# Nanobody variants against a cupin domain-containing protein

The target was a bacterial cupin domain-containing protein: MKVPYLIAAAAFCFGMSSPLMAAETDKPEHIVITPDEFVWVDGPAGLPSGTKVAILEGDPSKAGPFTLRLKVPANYKIQPHWHPAIEHVTVLDGIFHMGMGDKFDESLGKILPVGSFAVMPIKSHHYAWTGNEAATIQLHGVGPWGITYVNPSDDPRKQKK

The starting nanobody, numbered sequentially like the target, was: EVQLVESGGGLVQPGGSLTLSCAASGSISSILQMAWYRQAPGKKRELVAGIEATGIKFYMDSVKGRFTISRDNAKNSVYLQMNSLRAEDTAVYYCTADPDTGSGNKRIRYWGQGTLVTVSS

Predicted complex (target, then binder):
């Protein structure tokens, strides 16, 4: 039995008080968190194993803004790939490396120290790696986000373990 | 074409110091990023330090506090001051230069032929 759910936003306060009970929605909430509050889990299946990820905002698989931190181990390579959404990358720790195009080639990539910023347009082909030290990056965008490899055989989800 | 010539390598005892130099020459008028890499025998080549045209510097953790990178934009030159050297720093050191190509998506990296640093007691 569903009582007519009347959202005359003002009229909900039938009584004298309220007016506006904000009971119709409790969102959005502020997100104000320190690093000790981050929840780190294994990285997404679309990346080679070994990363850790903390979701700070949203869900990258769904529509809407998302923000995540990614810990990338040393000697780690992400083969040429693209995303269905624009991707903003900020380097927070270590040294990250990125290159453009369809062929992984470290000699053509750009060195991205702490404070570096990159924007990967929708469907732009790019690759990334770390040298002998790990890096931490922040990813931000508006989902749905995902990873499609230029060469399907590079997709970790399709490789036999 | 751009040519890079490294110099300043040599034999030094642990705890010692060396200064590497690299000069870029050729038909290029500006260089955005310069860097030093090294390769020890049997190991992969690794980034050591880099410097932007603006003077912003970055280093691998293992050399922070011991190595200092600098550049002279007018001479298209980059330097690596290496202090408190350790046996693990033994390698061939290569300089690189990434010129301004006029395109944000095009990247070219030139490499020197290398200079040997040996740290041995």
């Amino acid at each position: 039995m569903k009582v007519p759910y009347l959202i005359a936003a003002a009229a909900f306060c039938f009584g004298m008080s309220s007016p506006l009970m904000a009971a119709e929605t409790d969102k959005p909430e502020h997100i104000v968190i320190t690093p000790d509050e981050f929840v780190w889990v294994d990285g997404p299946a679309g990346l080679p194993s070994g990363t850790k990820v903390a979701i700070l905002e949203g869900d990258p698989s769904k529509a809407g803004p998302f923000t995540l931190r990614l810990k990338v181990p040393a000697n780690y390579k992400i083969q040429p790939h693209w995303h269905p959404a624009i991707e903003h990358v900020t380097v927070l720790d270590g040294i990250f490396h990125m290159g453009m195009g369809d062929k992984f080639d470290e000699s053509l990539g750009k060195i991205l120290p702490v404070g570096s910023f990159a924007v990967m347009p929708i469907k732009s082909h790019h690759y990334a790696w770390t040298g002998n030290e790990a890096a931490t990056i922040q990813l931000h965008g508006v989902g749905p986000w995902g990873i499609t490899y230029v060469n399907p055989s590079d997709d970790p989800r399709k490789q036999k373990k | 074409e751009v040519q890079l010539v490294e110099s300043g390598g040599g034999l030094v005892q642990p705890g010692g110091s060396l200064t590497l130099s690299c000069a870029a020459s050729g038909s290029i008028s500006s260089i955005l990023q310069m860097a030093w890499y090294r390769q020890a025998p049997g190991k992969k080549r690794e980034l050591v330090a880099g410097i932007e045209a603006t003077g912003i510097k970055f280093y691998m953790d293992s050399v922070k506090g011991r190595f200092t990178i600098s550049r002279d934009n007018a001479k298209n030159s980059v330097y690596l001051q290496m202090n408190s050297l350790r046996a693990e720093d033994t390698a061939v050191y290569y300089c690189t230069a990434d010129p301004d190509t006029g395109s944000g998506n095009k990247r070219i990296r030139y490499w020197g032929q290398g200079t040997l640093v040996t740290v041995s007691s």

All structures and binding effects here were predicted by computation, not measured in a laboratory.

## Phe58Leu/Arg109Glu

The binder with Phe58Leu/Arg109Glu was a weaker predicted hit than the starting design, which remained the template, meaning the best design so far. In the template, Phe58 in CDR2 rested against target Ile111 and Pro113, while Arg109 in CDR3 touched target Ile111 and hydrogen-bonded to the backbone of target Gly109. The variant could not be placed reliably, and the two mutations' effects could not be separated.

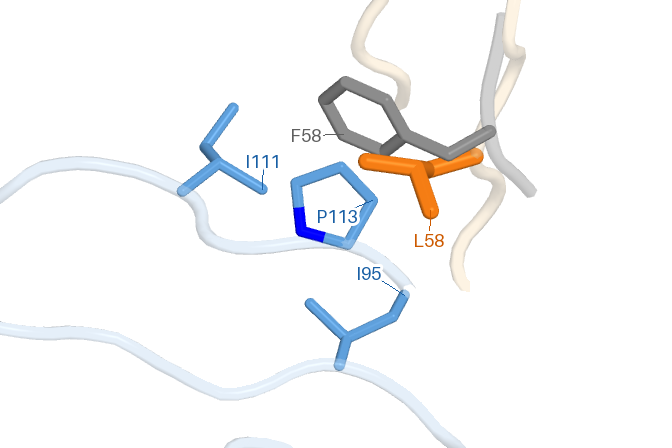
Phe58Leu is shown with the old side chain gray, the new one orange, and target Ile95, Ile111 and Pro113 blue. Only one of the repeated predictions is pictured each time, with dashes for its possible hydrogen bonds; the discussion ignores those that don't recur across predictions.

## Arg109Glu

Following Arg109Glu alone, predicted affinity decreased relative to the template. No dependable binding geometry emerged. Glutamate is shorter than arginine and lacks its hydrogen-bond donors, so it probably could not keep the bond to target Gly109.

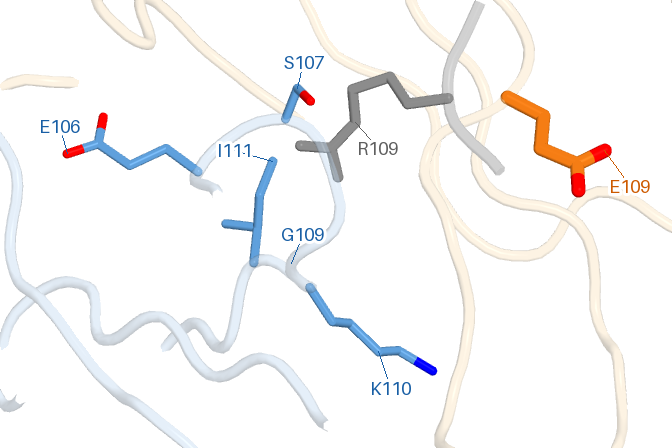
Arg109Glu is shown with target Glu106, Ser107, Gly109, Lys110 and Ile111.

## Gln33Trp

Modelled engagement of the target by the Gln33Trp variant waned. Binder Gln33, in CDR1, had both leaned on target Ile111 and hydrogen-bonded to its backbone. The variant's position was uncertain, but a bulky indole plausibly fitted poorly where a slim amide had met the main chain.

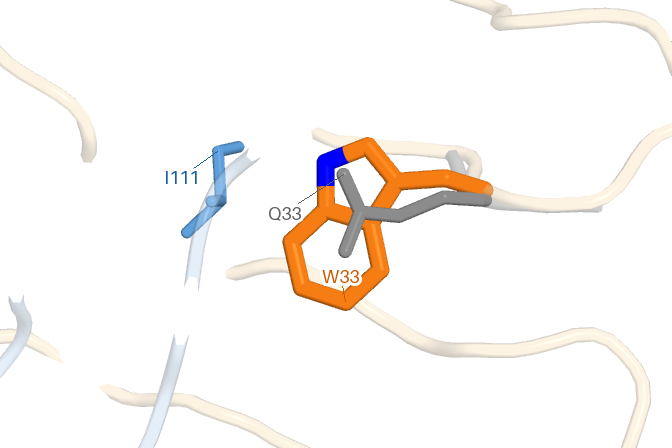
Gln33Trp is overlaid on the template's pose beside target Ile111.

## Phe58Gly/Arg107Lys

According to the structural model, Phe58Gly/Arg107Lys decreased binding. Glycine removed the ring that covered target Ile111 and Pro113. In CDR3, lysine kept a positive charge where binder Arg107 had lain against the similarly charged target Lys110. No trustworthy complex was obtained, and neither mutation could be singled out.

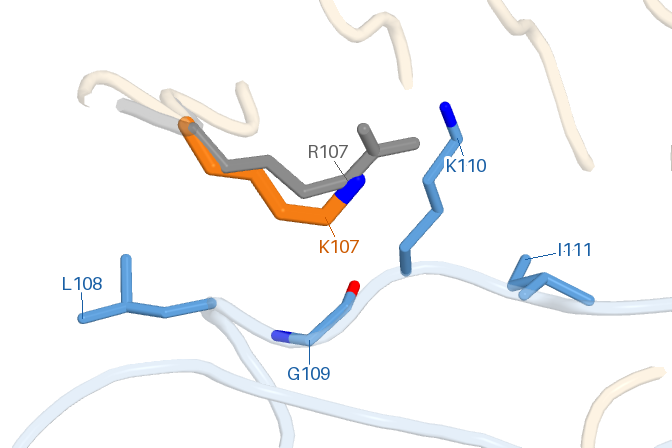
Arg107Lys is overlaid on the template's pose with target Leu108, Gly109, Lys110 and Ile111.

## Ile108Leu

Placed in the template, Ile108Leu seemed favorable to predicted binding, and it was carried forward. Neither side chain at this CDR3 position made lasting contact with the target, and binder Glu46 lost its packing against target Asn132. The contacts did not explain the gain.

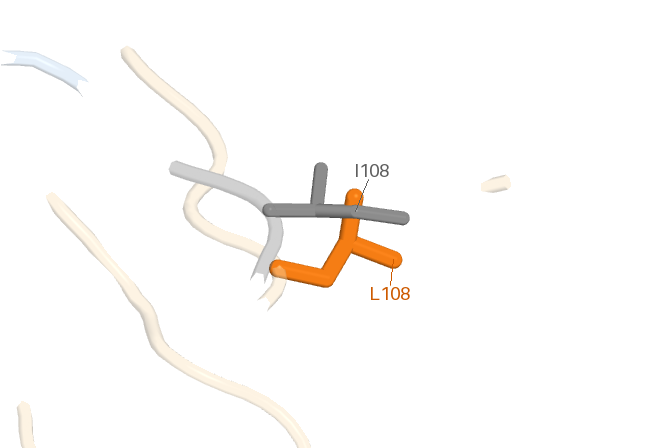
Ile108Leu is shown with no target residue near enough to draw.

## Tyr59Ala

With Tyr59Ala, interaction with the target was expected to be essentially unaffected, and the template kept its tyrosine. Both residues at this CDR2 position only grazed target Ile95, suggesting that the ring contributed little.

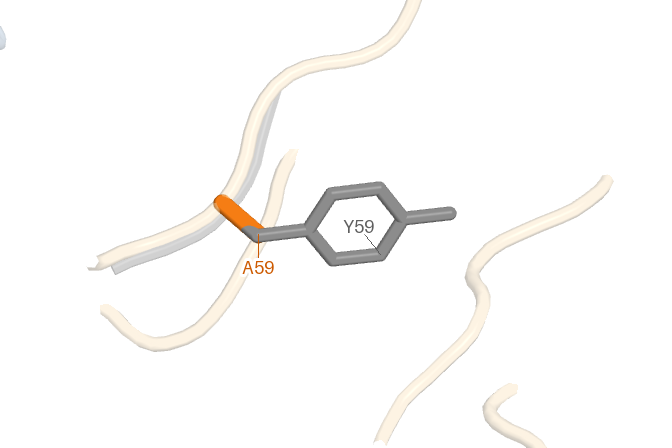
Tyr59Ala is shown with no target residue within drawing range.

## Phe58Val

The binder with Phe58Val was a far weaker predicted hit than the template. It found no well-defined position on the target. Valine is hydrophobic, but was probably too short to span target Ile111 and Pro113 as phenylalanine had.

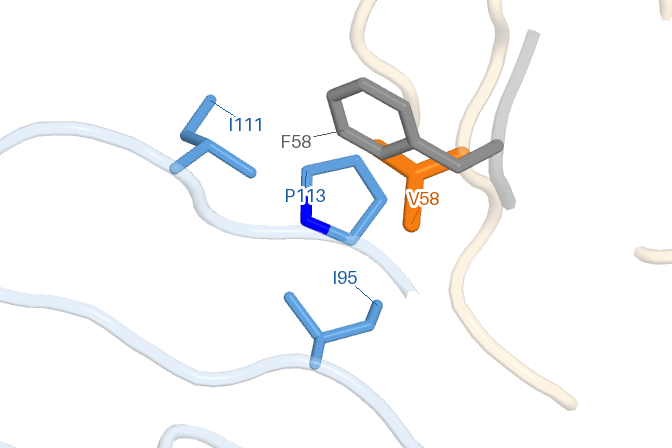
Phe58Val is shown with target Ile95, Ile111 and Pro113.

## Gln33Met

Computed affinity fell sharply from the template's level following Gln33Met. The bound arrangement was left unresolved. Methionine resembles glutamine in size but lacks its amide, which suggested that the hydrogen bond to target Ile111 mattered beyond simply filling the space.

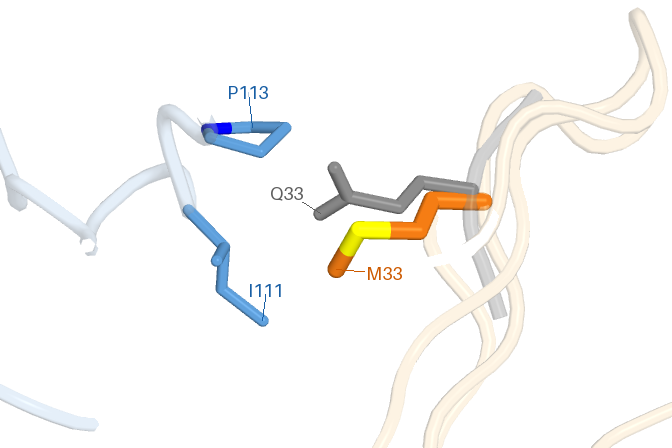
Gln33Met is overlaid on the template's pose near target Ile111 and Pro113.

## Phe58Ile

Predicted engagement by the Phe58Ile variant waned greatly. Again, the binder could not be positioned with confidence. Since the larger isoleucine also fared badly, as valine had, target Ile111 and Pro113 appeared to prefer a flat aromatic face to a branched aliphatic chain.

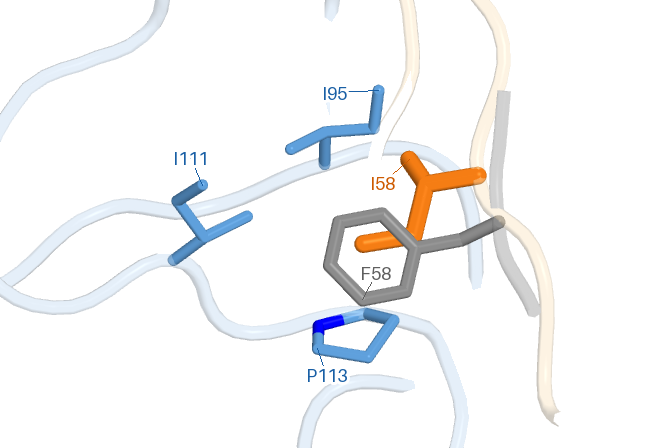
Phe58Ile is shown with target Ile95, Ile111 and Pro113.

## Ile31Phe/Leu32Asp

According to the structural model, Ile31Phe/Leu32Asp greatly increased binding, and both mutations joined Ile108Leu in the template. The pair added an aromatic ring and a negative charge to CDR1, yet neither position touched the target consistently before or after. The contacts left this gain unexplained, and neither mutation was tested alone.

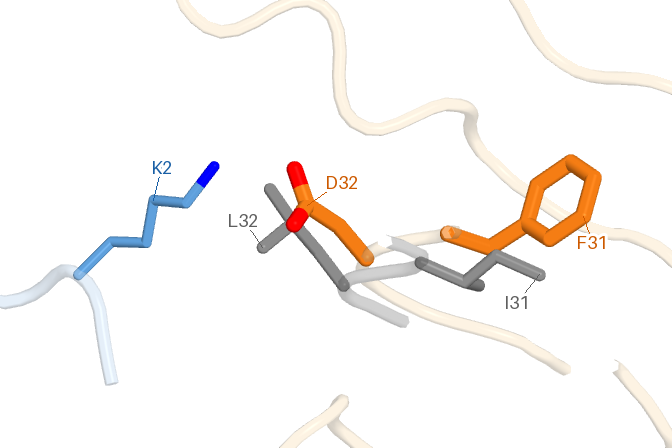
Ile31Phe and Leu32Asp are shown with target Lys2.

## Ala35Leu/Arg109Lys

In the new template, Ala35Leu/Arg109Lys seemed highly unfavorable to predicted binding. Leu35, in CDR1, pressed against target Ile111, which alanine had only brushed. Binder Lys109 kept arginine's hydrogen bond to target Gly109 and its contact with target Ser107, but no longer reached target Ile111.

The binder's framework Trp111 also lost its packing and hydrogen bond with target Ser107. Crowding by leucine, loss of arginine's broad guanidinium group, or both might have been responsible.

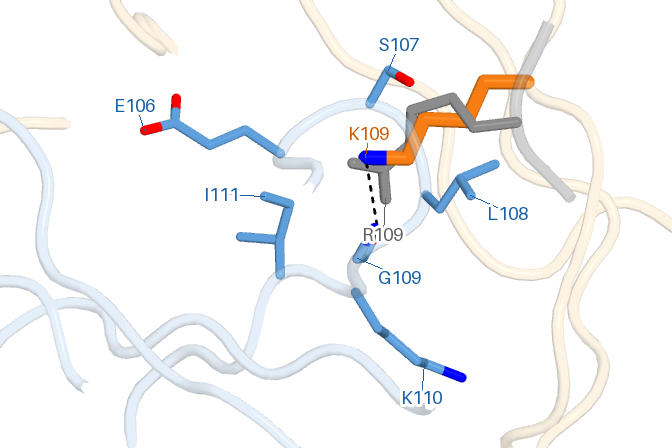
Arg109Lys is shown with the target stretch from Glu106 to Ile111.

## Gly102Trp

With Gly102Trp, the modelled interaction was about the same, so the template kept glycine. Tryptophan at this CDR3 position reached target Met100, where glycine had no lasting partner, and binder Gln33 gained contact with target Lys110. The added contacts brought no evident benefit.

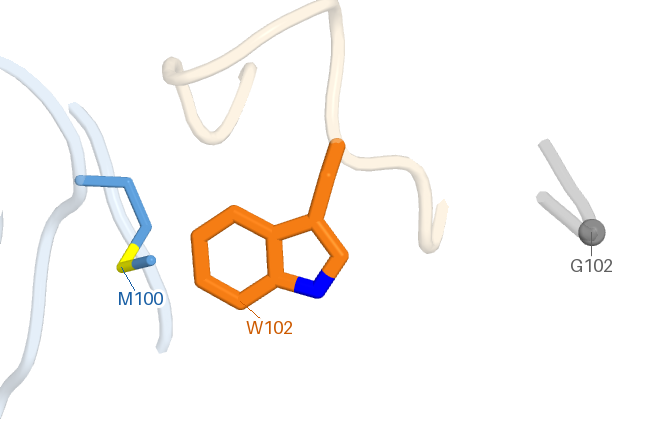
Gly102Trp is shown near target Met100, with the previous binder overlaid on the new pose.

## Arg109Glu in the updated template

The binder with Arg109Glu was a far weaker predicted hit than the updated template. Arginine had lain against target Ser107 and Ile111 and bonded to the backbone of target Gly109, whereas glutamate merely skimmed target Glu106, Ser107 and Gly109. Binder Trp111 also lost its hydrogen bond to target Ser107. The missing bonds probably mattered, perhaps compounded by repulsion from target Glu106.

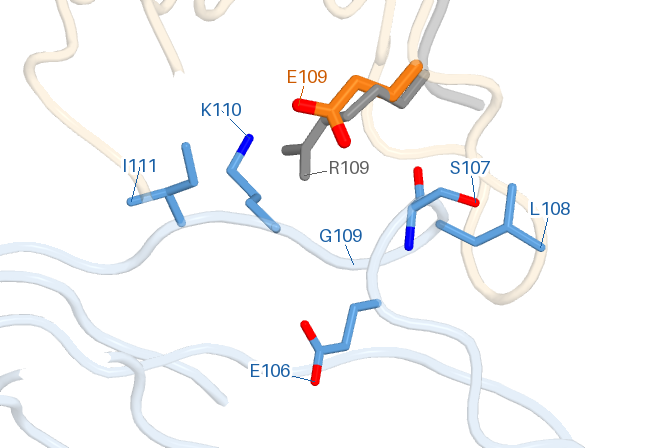
Arg109Glu is shown with target residues Glu106 through Ile111.

## Gln33Glu

Following Gln33Glu, predicted affinity decreased relative to the template. Glutamate retained both the packing against target Ile111 and a hydrogen bond to its backbone, so the contacts did not account for the drop. One possibility was that a charged carboxylate cost more to remove from water than a neutral amide.

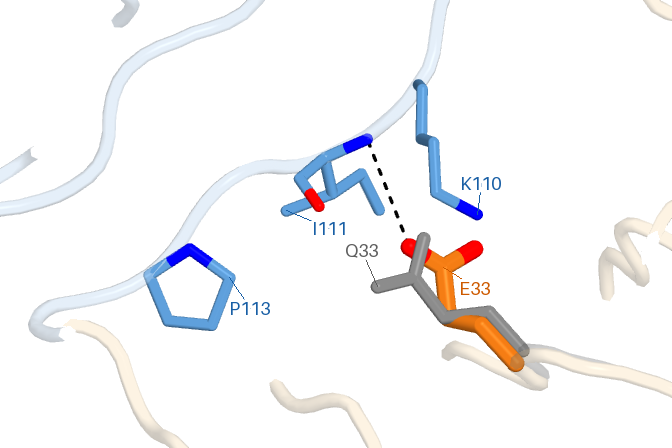
Gln33Glu is shown with target Lys110, Ile111 and Pro113.

## Arg109Gln

Computed engagement of the target by the Arg109Gln variant waned. Glutamine made only glancing contact with target Glu106 and Ser107, giving up arginine's hold on target Gly109 and Ile111, although binder Glu46 regained its packing against target Asn132. A neutral hydrogen-bond donor was apparently not enough without arginine's reach or charge.

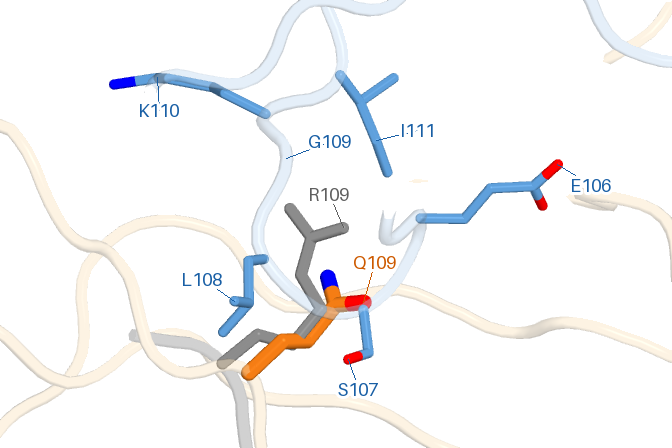
Arg109Gln is shown beside the target segment from Glu106 to Ile111.

## Arg107Trp

According to the structural model, Arg107Trp increased binding, and it entered the template. Arginine had touched target Lys110, bringing two positive charges together. Tryptophan spread across target Met98, Gly99, Met100, Gly109 and Lys110, and its backbone hydrogen-bonded to that of target Gly109. Binder Asp98 also gained a salt bridge with target Lys110. Broader packing and a better charge balance probably both helped.

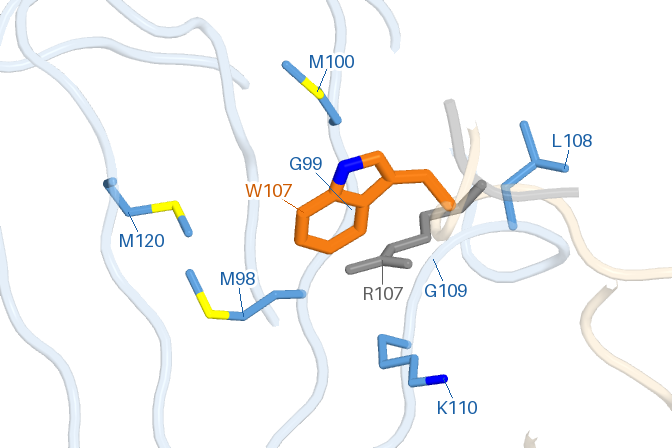
Arg107Trp is shown with target residues including Met98, Gly99, Met100, Gly109 and Lys110.

## Gln33Tyr

Placed in this template, Gln33Tyr seemed strongly unfavorable to predicted binding. No reliable complex emerged. Like tryptophan, tyrosine was probably too bulky and rigid to reproduce glutamine's hydrogen bond to target Ile111, despite its hydroxyl group.

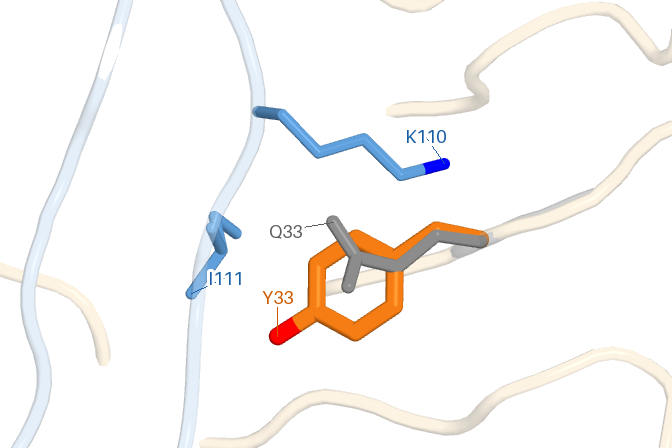
Gln33Tyr is overlaid on the template's pose near target Lys110 and Ile111.

## Arg109Tyr

With Arg109Tyr, interaction with the target was expected to be heavily disfavored. Tyrosine settled against target Gly109 and Lys110 but lost arginine's hydrogen bond to the former and its contact with target Ile111. Binder Trp107 lost its own backbone bond to target Gly109 as well. Ring packing apparently could not replace these interactions.

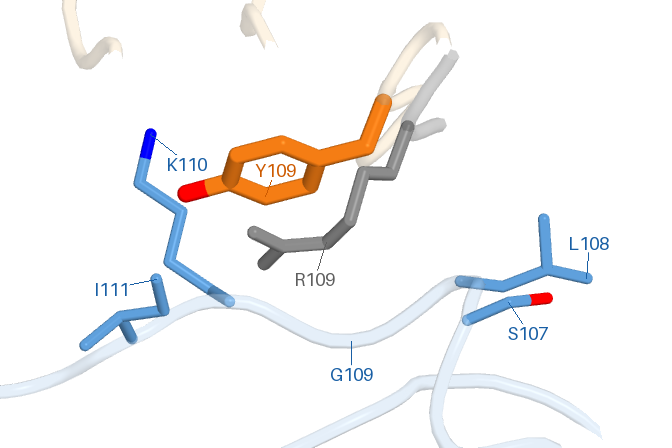
Arg109Tyr is shown with target residues Ser107 through Ile111.

## Ile31Phe/Leu32Asp/Arg107Trp/Ile108Leu

The best design overall carried these four mutations and was predicted to bind far better than the start: EVQLVESGGGLVQPGGSLTLSCAASGSISSFDQMAWYRQAPGKKRELVAGIEATGIKFYMDSVKGRFTISRDNAKNSVYLQMNSLRAEDTAVYYCTADPDTGSGNKWLRYWGQGTLVTVSS

In its confidently modelled interface, binder Asp32 and Asp98 both formed salt bridges with target Lys110, although Asp32 had shown no such contact when introduced. The framework also took part: binder Tyr37 and Leu47 met target Ile111, while binder Lys44, Glu46, Asp61 and Trp111 hydrogen-bonded to target Asn75, Asn132, Glu133 and Ser107, respectively.

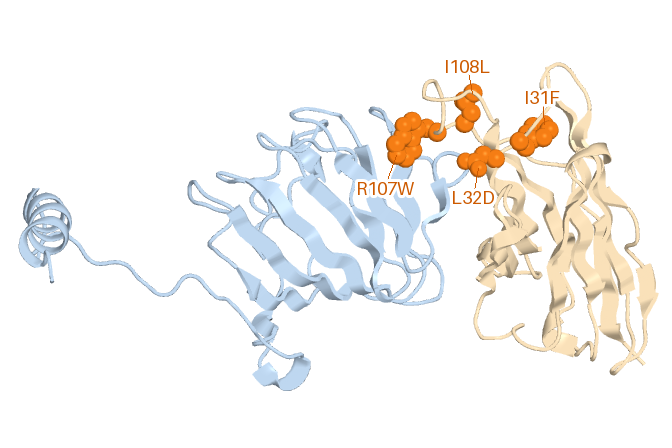
The final complex is shown with the target pale blue, the binder pale orange and the mutated side chains as orange spheres.

## What the predictions favored

The interface centered on the target's Gly109, Lys110 and Ile111, which offered exposed backbone, a positive charge and a hydrophobic side chain. The predictions favored a binder with glutamine's neutral amide at position 33, arginine's long hydrogen-bond donor at 109, and a phenylalanine ring at 58 over target Ile111 and Pro113. They also favored tryptophan at binder position 107, lying across the target strand from Met98 to Met100, and the best design placed acidic partners beside target Lys110. Binder Leu108 and the Phe31/Asp32 pair helped for less certain reasons, while positions 59 and 102 tolerated the changes tried.

The changes to avoid in the binder, by these predictions, were rings, methionine or glutamate at 33, smaller aliphatic residues at 58, glutamate, glutamine or tyrosine at 109, and the Ala35Leu/Arg109Lys combination.